# Antibody Fv substitutions against a Mesorhizobium DUF1036 protein

The target is a DUF1036 domain-containing protein from an unclassified Mesorhizobium, possibly a single domain of it.

Target sequence: MWVAGENAKRRSCPSMECGIVGMLFYRETVIVYETDHEWSRITGYSNAGCYKGESTFVESGRNDCSKENGISNGKFAEWVRSDFLAPAKPPYEPEIEG

Starting Fv, numbered sequentially along each chain: VH: EVQLQQSGAELVRPGALVKLSCKASGFTLSSSYLHWVKQRPEQGLELIGWILPRRGKTIYDPKFQDKASITADTSSNTAYLQLSSLTSEDTAVYYCAREQDGSLAYWGQGTTLTVSS VL: DIKMTQSPSSMSASLGESVTITCKASRDILKTLSWYQQKPWKSPKTLIYYSDYLADGVPSRFSGSGSGQDYSLTISSLESDDTATYYCLQDARNPYTFGSGTKLELK

Here is the predicted structure of the unmutated complex.
């Protein structure tokens, strides 16, 4: 699957309330491991960087190392809204000048 | 409670430089996507840019790239918008806004900037 | 930049009517569109996010729809409190871009 937007948030669980780990790059490829309603899991489960009950890998939003934030046994997967993923390579577009 | 408190109105001369502030309370600015939005009289809303302070990431609309500088002081939980080489085109209300859950969910009250000779 | 074409630019309608405001993006924005209400001298307020999700505290007479390039905001059973300017915003690509706005006045 191809990423079709620039601001696709990678989240610790399949909800808008979950912590944000980062963003995807436009036109990168990801593997979809499972879907949950409007969300696609794009990684396996790996270390969530928990320290004193908070994930150091979460860059924005909720960062607690709890099941409600998708962190179980110090591990999470990364989820993205399925609307950002496309089966075909998105068109090239000129970058905005920095 | 989440609040964004902006600095007071500014009256400045053309060619000057101004620095507007946006103080966050009820949340940590360092881990937030904070936006600056311009609204000229009887004009629409324009995004100037946004900052994620924890990652040192700043994004600008290209038309503001040489006009605006967005910074944050995480120790005071305050974001700043600096505007340089002011002209009458810069006369506007400026908002800061926090992005959450797919929208600009929280807005400051706005700062009126008037550029007058 | 993604161009957002919002229409109409202004409109008048009567209490109790339904109105629809549209935004067309210059490319697919993947439902990453939000709607805002701004009353005179006030900050904008979120109405809808992700095309069709109602924000907390917003009356259910507001609804959004759309996908791809074409999006709409519908206000049913207009009330006097709905006199405002309405904006769409896309965040699929940087920079984020607003529609030009729709000024709604009640007759």
């Amino acid at each position: 699957m191809w990423v079709a937007g620039e601001n696709a948030k990678r989240r610790s669980c399949p909800s808008m309330e979950c912590g944000i780990v980062g963003m995807l790059f436009y036109r990168e490829t990801v593997i979809v491991y499972e879907t949950d309603h409007e969300w696609s899991r794009i990684t396996g489960y790996s270390n969530a960087g928990c320290y004193k009950g908070e994930s150091t890998f979460v860059e924005s939003g909720r960062n607690d190392c709890s099941k409600e934030n998708g962190i179980s046994n110090g591990k999470f997967a990364e989820w993205v809204r399925s609307d950002f993923l496309a089966p075909a390579k998105p068109p090239y577009e000129p970058e905005i000048e920095g | 409670e989440v609040q964004l408190q902006q600095s007071g109105a500014e009256l400045v001369r053309p060619g000057a430089l101004v620095k507007l502030s946006c103080k966050a309370s009820g949340f940590t600015l360092s881990s937030s996507y904070l936006h600056w939005v311009k609204q000229r009289p009887e004009q629409g809303l324009e995004l100037i840019g946004w900052i994620l302070p924890r990652r040192g990431k700043t994004i600008y609309d290209p038309k503001f790239q040489d006009k605006a500088s967005i910074t944050a002081d995480t120790s005071s939980n305050t974001a700043y918008l600096q505007l340089s080489s002011l002209t009458s085109e810069d006369t506007a209300v400026y908002y800061c806004a926090r992005e959450q859950d797919g929208s600009l969910a929280y807005w400051g009250q706005g700062t009126t900037l008037t550029v007058s000779s | 930049d993604i161009k957002m074409t919002q229409s109409p630019s202004s409109m008048s309608a009567s209490l109790g009517e339904s109105v629809t405001i549209t935004c067309k993006a210059s490319r697919d924005i993947l439902k990453t569109l939000s709607w805002y209400q701004q009353k005179p001298w006030k900050s904008p307020k979120t109405l809808i996010y992700y095309s069709d999700y109602l924000a907390d505290g917003v009356p259910s007479r507001f609804s959004g729809s759309g996908s791809g390039q074409d999006y709409s905001l519908t206000i049913s059973s207009l009330e006097s409190d709905d006199t405002a300017t309405y904006y769409c915003l896309q965040d699929a690509r940087n920079p984020y871009t607003f529609g030009s706005g729709t000024k709604l006045e009640l007759k």

Every structure and binding effect described here is computed rather than measured.

## Heavy-chain leucine 52 to lysine and light-chain proline 95 to phenylalanine

This candidate ranks far lower than the starting design, which remains the template. Leu52, in CDR-H2, rests against target Glu59, while Pro95, in CDR-L3, makes no lasting contact. The candidate cannot be placed reliably on the target. Lysine could in principle pair with the glutamate, and losing proline may loosen its loop, but the effects cannot be separated.

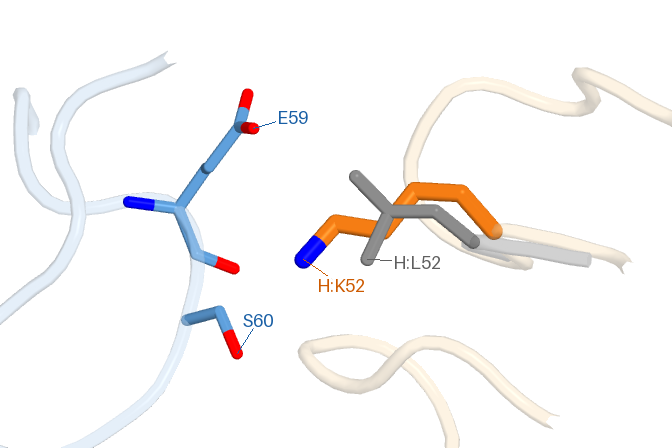
Heavy-chain leucine 52 to lysine, laid onto the earlier pose near target Glu59 and Ser60, with the old side chain gray, the new one orange and target residues blue. These views use one predicted model apiece and draw its polar contacts as dashes; the text counts only contacts that most of the models share.

## Light-chain alanine 92 to isoleucine

Isoleucine brings a large predicted loss and is dropped. Ala92, in CDR-L3, forms a backbone-to-backbone hydrogen bond with target Glu6, and the candidate has no dependable pose. Such a bond requires the main chains to lie close together, which a branched side chain may prevent.

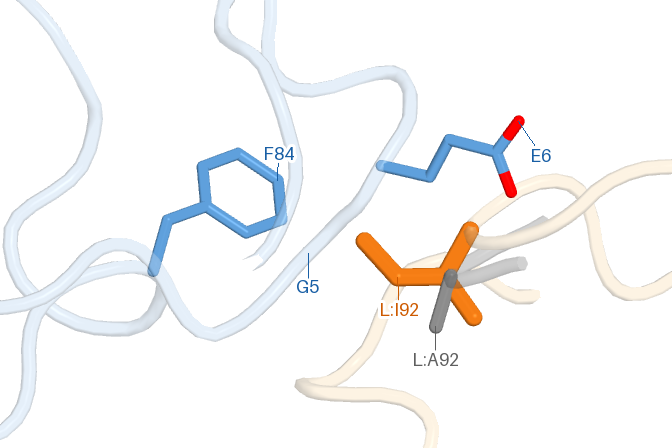
Light-chain alanine 92 to isoleucine, with target Gly5, Glu6 and Phe84.

## Heavy-chain aspartate 101 to proline

Predicted affinity falls with proline, so the template stands. Asp101, in CDR-H3, only grazes target Met16, and the candidate's placement is uncertain. So faint a contact hardly explains the loss. Proline may instead force an unsuitable bend on the loop.

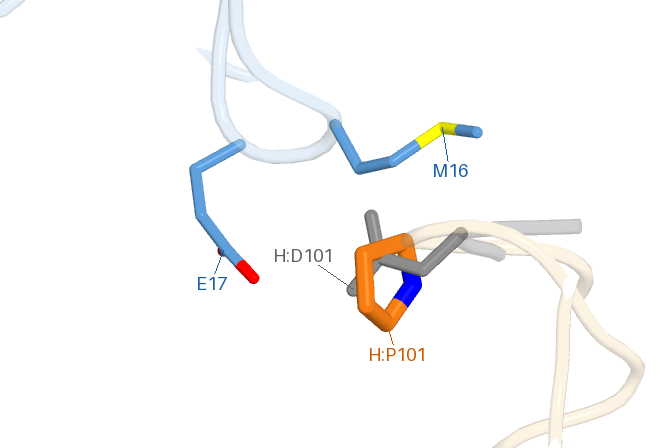
Heavy-chain aspartate 101 to proline, with target Met16 and Glu17.

## Heavy-chain aspartate 101 to glutamine and light-chain arginine 27 to tryptophan

The calculation favors this pair, which becomes the template. Gln101, longer than aspartate and uncharged, settles against target Met16. In CDR-L1, Arg27's salt bridge to target Glu93 gives way to Trp27 lying against target Pro94 and Glu95. Nearby, light-chain Arg93 gains contact with target Pro94, while light-chain Tyr96 leaves target Asn7.

Glutamine plausibly suits a methionine neighbor better than a charged group does, and aromatic rings pair well with proline. Either substitution, or both, could supply the gain.

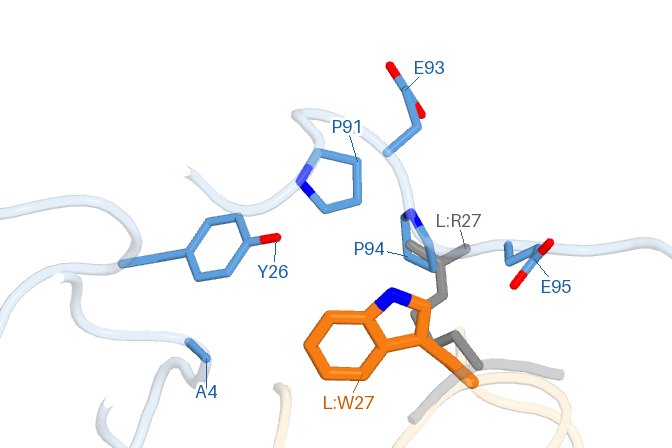
Light-chain arginine 27 to tryptophan, with target Pro91, Glu93, Pro94 and Glu95.

## Heavy-chain tryptophan 50 to phenylalanine and light-chain leucine 30 to isoleucine

Predicted binding is much weaker, and neither substitution is kept. In the template, Trp50 of CDR-H2 just brushes target Asn7 and Met23, and Leu30 of CDR-L1 sits against target Ala4 and Phe84. No trustworthy pose emerges for the candidate. Both substitutions preserve hydrophobic character, so size or shape may matter at one or both sites.

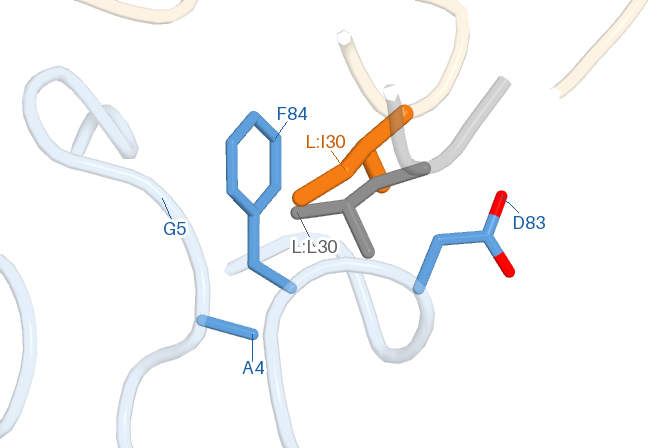
Light-chain leucine 30 to isoleucine, with target Ala4, Gly5, Asp83 and Phe84.

## Heavy-chain tryptophan 50 to histidine and light-chain tryptophan 27 to aspartate

The pair is strongly disfavored, leaving the template unchanged. Heavy-chain Trp50 has only its faint contacts with target Asn7 and Met23, whereas light-chain Trp27 covers target Pro94 and Glu95. The candidate's binding position is unresolved. Aspartate may be repelled by this acidic stretch of the target. However, both candidates that shrink heavy-chain Trp50 fare badly, so that residue could be supporting the binding site.

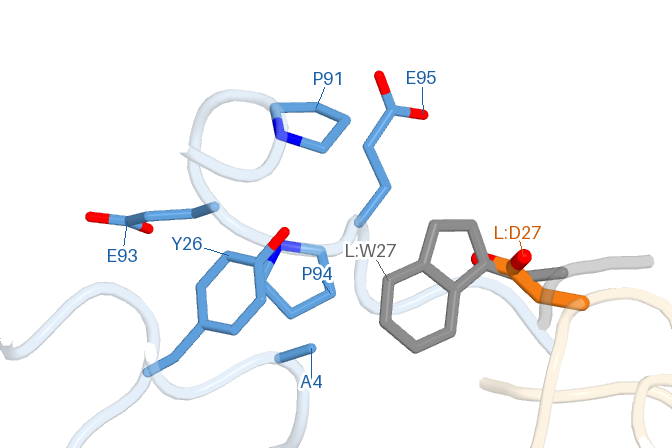
Light-chain tryptophan 27 to aspartate, with target Glu93, Pro94 and Glu95.

## Light-chain tryptophan 27 to isoleucine

With isoleucine the candidate ranks lower, and tryptophan stays. The contacts with target Pro94 and Glu95 disappear, leaving Ile27 only a glancing touch on target Glu93. Hydrophobicity alone seems insufficient here, probably because the side chain needs more reach.

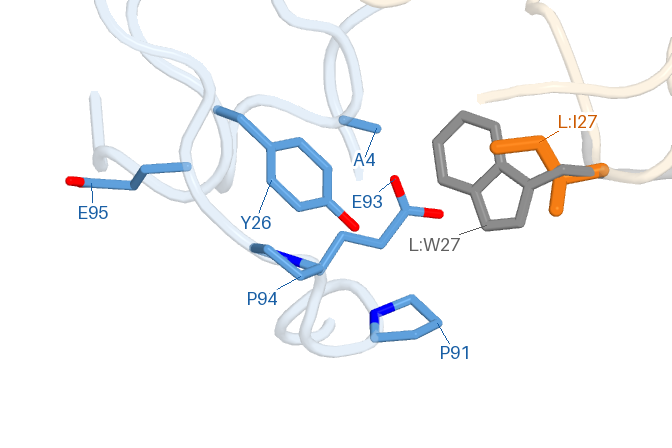
Light-chain tryptophan 27 to isoleucine, with target Pro91, Glu93, Pro94 and Glu95.

## Light-chain tyrosine 50 to aspartate

Predicted affinity falls sharply, and the substitution is discarded. In the template, Tyr50 of CDR-L2 lies against target Arg81 and Asp83 and hydrogen-bonds to both. The candidate yields no reliable pose. Although aspartate might pair with the arginine, it would also bring a negative charge close to target Asp83, which may be the greater cost.

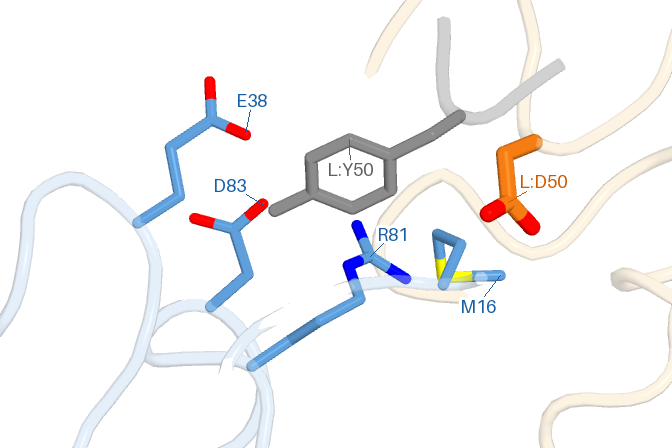
Light-chain tyrosine 50 to aspartate, with target Met16, Glu38, Arg81 and Asp83.

## Light-chain tyrosine 50 to valine

Valine gives a predicted gain and enters the template. It gives up tyrosine's hydrogen bonds and nestles against target Met16 and Arg81. CDR-L1 takes up new contacts: light-chain Thr32 and the backbone of light-chain Leu30 hydrogen-bond to target Arg81, and Leu30 also meets target Asp83.

A compact, nonpolar side chain appears to suit the methionine while letting the neighboring loop engage. This suggests that aspartate's problem is its charge or polarity rather than its small size.

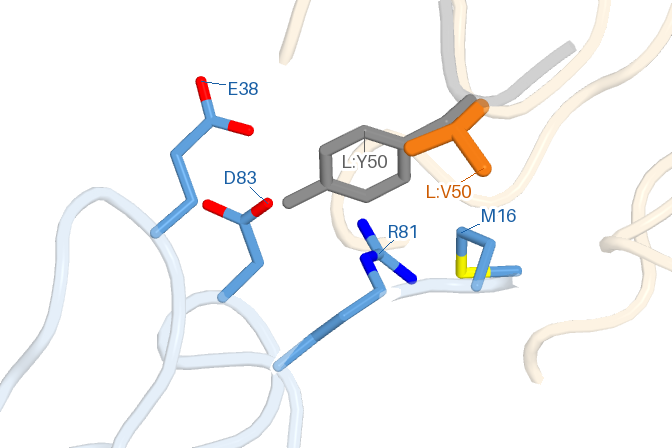
Light-chain tyrosine 50 to valine, with target Met16, Glu38, Arg81 and Asp83.

## Light-chain tryptophan 27 to arginine

Restoring arginine leaves predicted binding about the same, and the template keeps tryptophan. Trp27, now against target Pro91 and Pro94, is exchanged for a salt bridge with target Glu93. Two long side chains thus seem to use this stretch about equally well, one through the prolines and one through charge. Gln101 may therefore matter more to the earlier paired gain, although the template has changed since then.

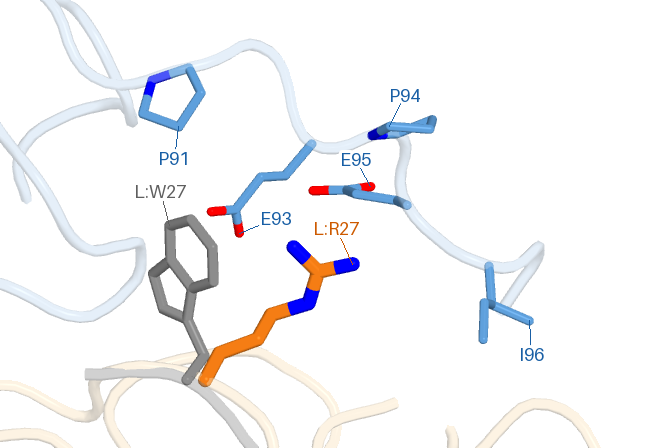
Light-chain tryptophan 27 to arginine, with target Pro91, Glu93 and Pro94.

## Light-chain arginine 93 to tyrosine

Predicted affinity rises with tyrosine, and this candidate becomes the template. Arg93, in CDR-L3, contacts target Glu6 and Pro94. Tyr93 keeps both, adds contact with target Gly5 and Tyr26, and hydrogen-bonds to the Gly5 backbone. A flat ring probably fills the space among these residues better than a flexible, charged chain, even with a glutamate nearby.

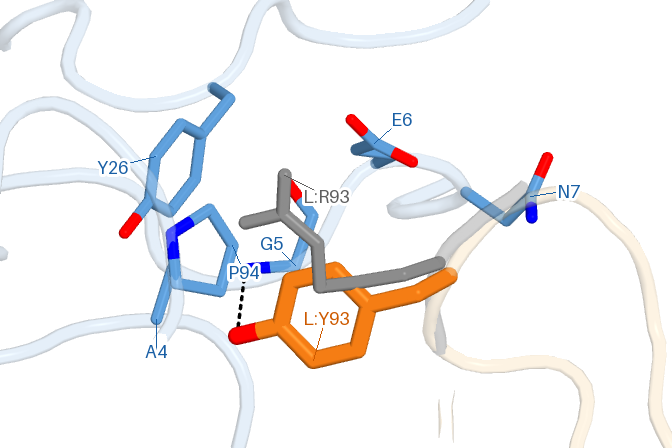
Light-chain arginine 93 to tyrosine, with target Gly5, Glu6, Tyr26 and Pro94.

## Heavy-chain leucine 52 to phenylalanine and heavy-chain arginine 54 to asparagine

The double substitution ranks higher and is carried forward. Phe52 extends leucine's contact with target Glu59 to include Ser60. Arg54 touches target Glu59 and hydrogen-bonds to the backbone of target Thr56 and Val58, whereas Asn54 has no persistent contact. Heavy-chain Tyr33 also loses its hydrogen bond to target Glu59 and its contact with Ser60, and light-chain Thr32 leaves target Phe84.

With these losses, the contacts do not readily explain the gain. The broader ring may help, but neither substitution is tested alone.

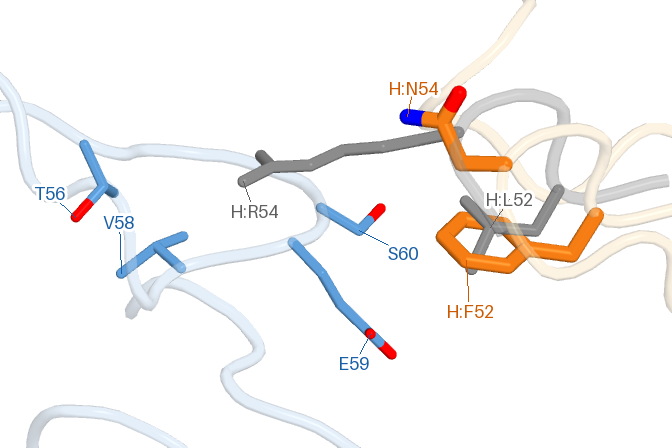
Heavy-chain leucine 52 to phenylalanine and arginine 54 to asparagine, with target Thr56, Val58, Glu59 and Ser60.

## Light-chain alanine 92 to phenylalanine

The calculation heavily disfavors phenylalanine, so alanine remains. The template still has the backbone hydrogen bond between Ala92 and target Glu6, while the candidate cannot be positioned with confidence. Branched and aromatic replacements both give large predicted losses, suggesting little spare room where the main chains meet.

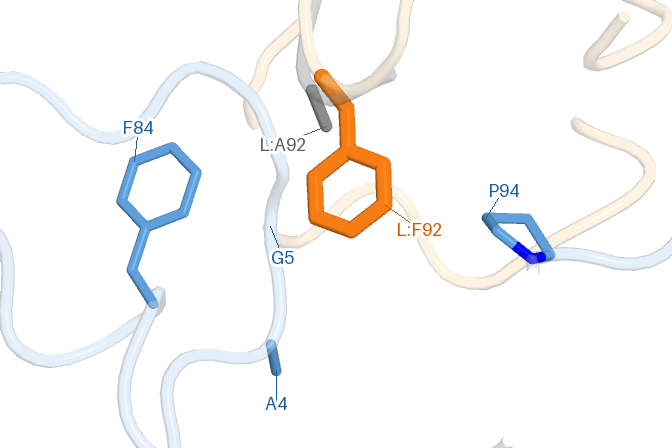
Light-chain alanine 92 to phenylalanine, with target Ala4, Gly5, Phe84 and Pro94.

## Light-chain aspartate 91 to histidine and light-chain tyrosine 93 to phenylalanine

This pair ranks about level with the template and is not adopted. His91 preserves aspartate's backbone hydrogen bond to target Asn7. Phe93 keeps the ring contacts with target Gly5, Glu6, Tyr26 and Pro94 but loses the hydrogen bond to Gly5. Elsewhere in the light chain, Thr32 regains target Phe84, Tyr96 regains target Asn7, and Ala92 adds a backbone hydrogen bond to Asn7. The ring at 93 seems more important than its hydroxyl, though the new contacts could mask a loss.

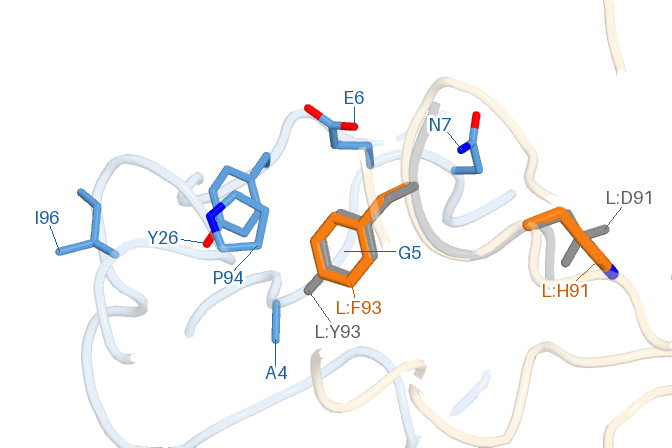
Light-chain tyrosine 93 to phenylalanine and aspartate 91 to histidine, with target Gly5, Glu6, Asn7, Tyr26 and Pro94.

## Heavy-chain serine 31 to glutamate and light-chain tyrosine 53 to glycine

Predicted affinity is essentially unchanged, and so the template is retained. In CDR-H1, Glu31 makes the same backbone hydrogen bond to target Ser60 as serine. In CDR-L2, glycine removes only Tyr53's marginal contact with target Glu38. Neither side chain appears to contribute much, unless their effects cancel.

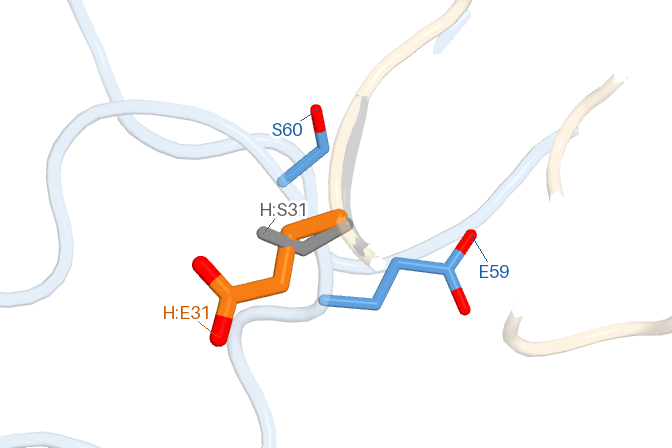
Heavy-chain serine 31 to glutamate, with target Glu59 and Ser60.

## Light-chain tyrosine 93 to alanine

Alanine causes a large predicted loss and is not kept. Tyrosine's contacts with target Gly5, Glu6, Tyr26 and Pro94, including its hydrogen bond, dwindle to a light touch on target Glu6 and Asn7. Taken with the arginine and phenylalanine results, this points to a site that needs filling, preferably by a ring.

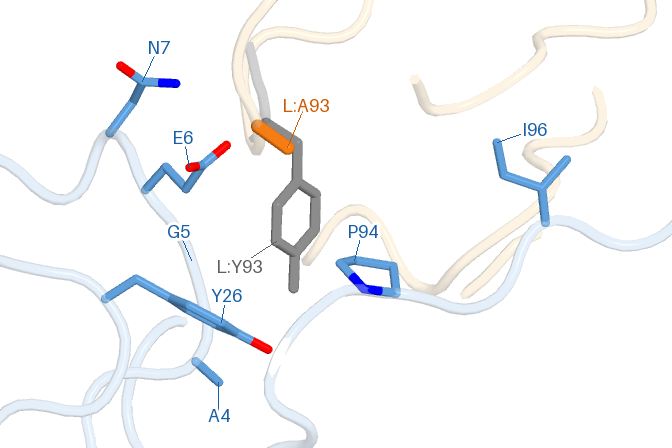
Light-chain tyrosine 93 to alanine, with target Gly5, Glu6, Asn7, Tyr26 and Pro94.

## The final design

The best design carries heavy-chain Phe52, Asn54 and Gln101 with light-chain Trp27, Val50 and Tyr93. It ranks far higher than the starting Fv, and its interface is predicted with confidence.

Final sequence: VH: EVQLQQSGAELVRPGALVKLSCKASGFTLSSSYLHWVKQRPEQGLELIGWIFPNRGKTIYDPKFQDKASITADTSSNTAYLQLSSLTSEDTAVYYCAREQQGSLAYWGQGTTLTVSS VL: DIKMTQSPSSMSASLGESVTITCKASWDILKTLSWYQQKPWKSPKTLIYVSDYLADGVPSRFSGSGSGQDYSLTISSLESDDTATYYCLQDAYNPYTFGSGTKLELK

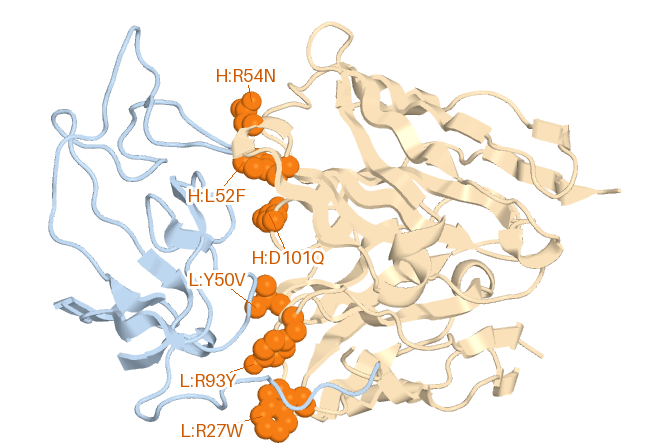
The whole final complex, with the target pale blue, the binder pale orange and side chains that differ from the start as orange spheres.

## What the predictions favor for this target

The predictions favor a close fit between CDR-L3 and the target loop from Gly5 to Asn7. Light-chain residues 91, 92 and 94 hydrogen-bond to it through their backbones. Position 92 does best with small alanine, and position 93 with an aromatic ring reaching target Tyr26 and Pro94.

Light-chain position 27 calls for a long side chain, either tryptophan for the target's prolines or arginine for its Glu93. Compact, nonpolar valine is favored at light-chain position 50, beside target Met16, with light-chain Leu30 and Thr32 holding target Arg81.

On the heavy chain, Gln101 against target Met16 and Glu17, and Phe52 against target Glu59 and Ser60, each arrive as part of a favored pair. Heavy-chain Tyr33 covers target Lys9 and Met23, and salt bridges link heavy-chain Glu99 to target Lys9 and heavy-chain Arg55 to target Glu59, though these residues are never varied.

The calculation disfavors bulk at light-chain 92, alanine at light-chain 93, isoleucine at light-chain 27, aspartate at light-chain 50 and proline at heavy-chain 101. Aspartate at light-chain 27, lysine at heavy-chain 52, and replacing heavy-chain Trp50, light-chain Leu30 or light-chain Pro95 also warrant caution, although their predicted losses come only from paired substitutions.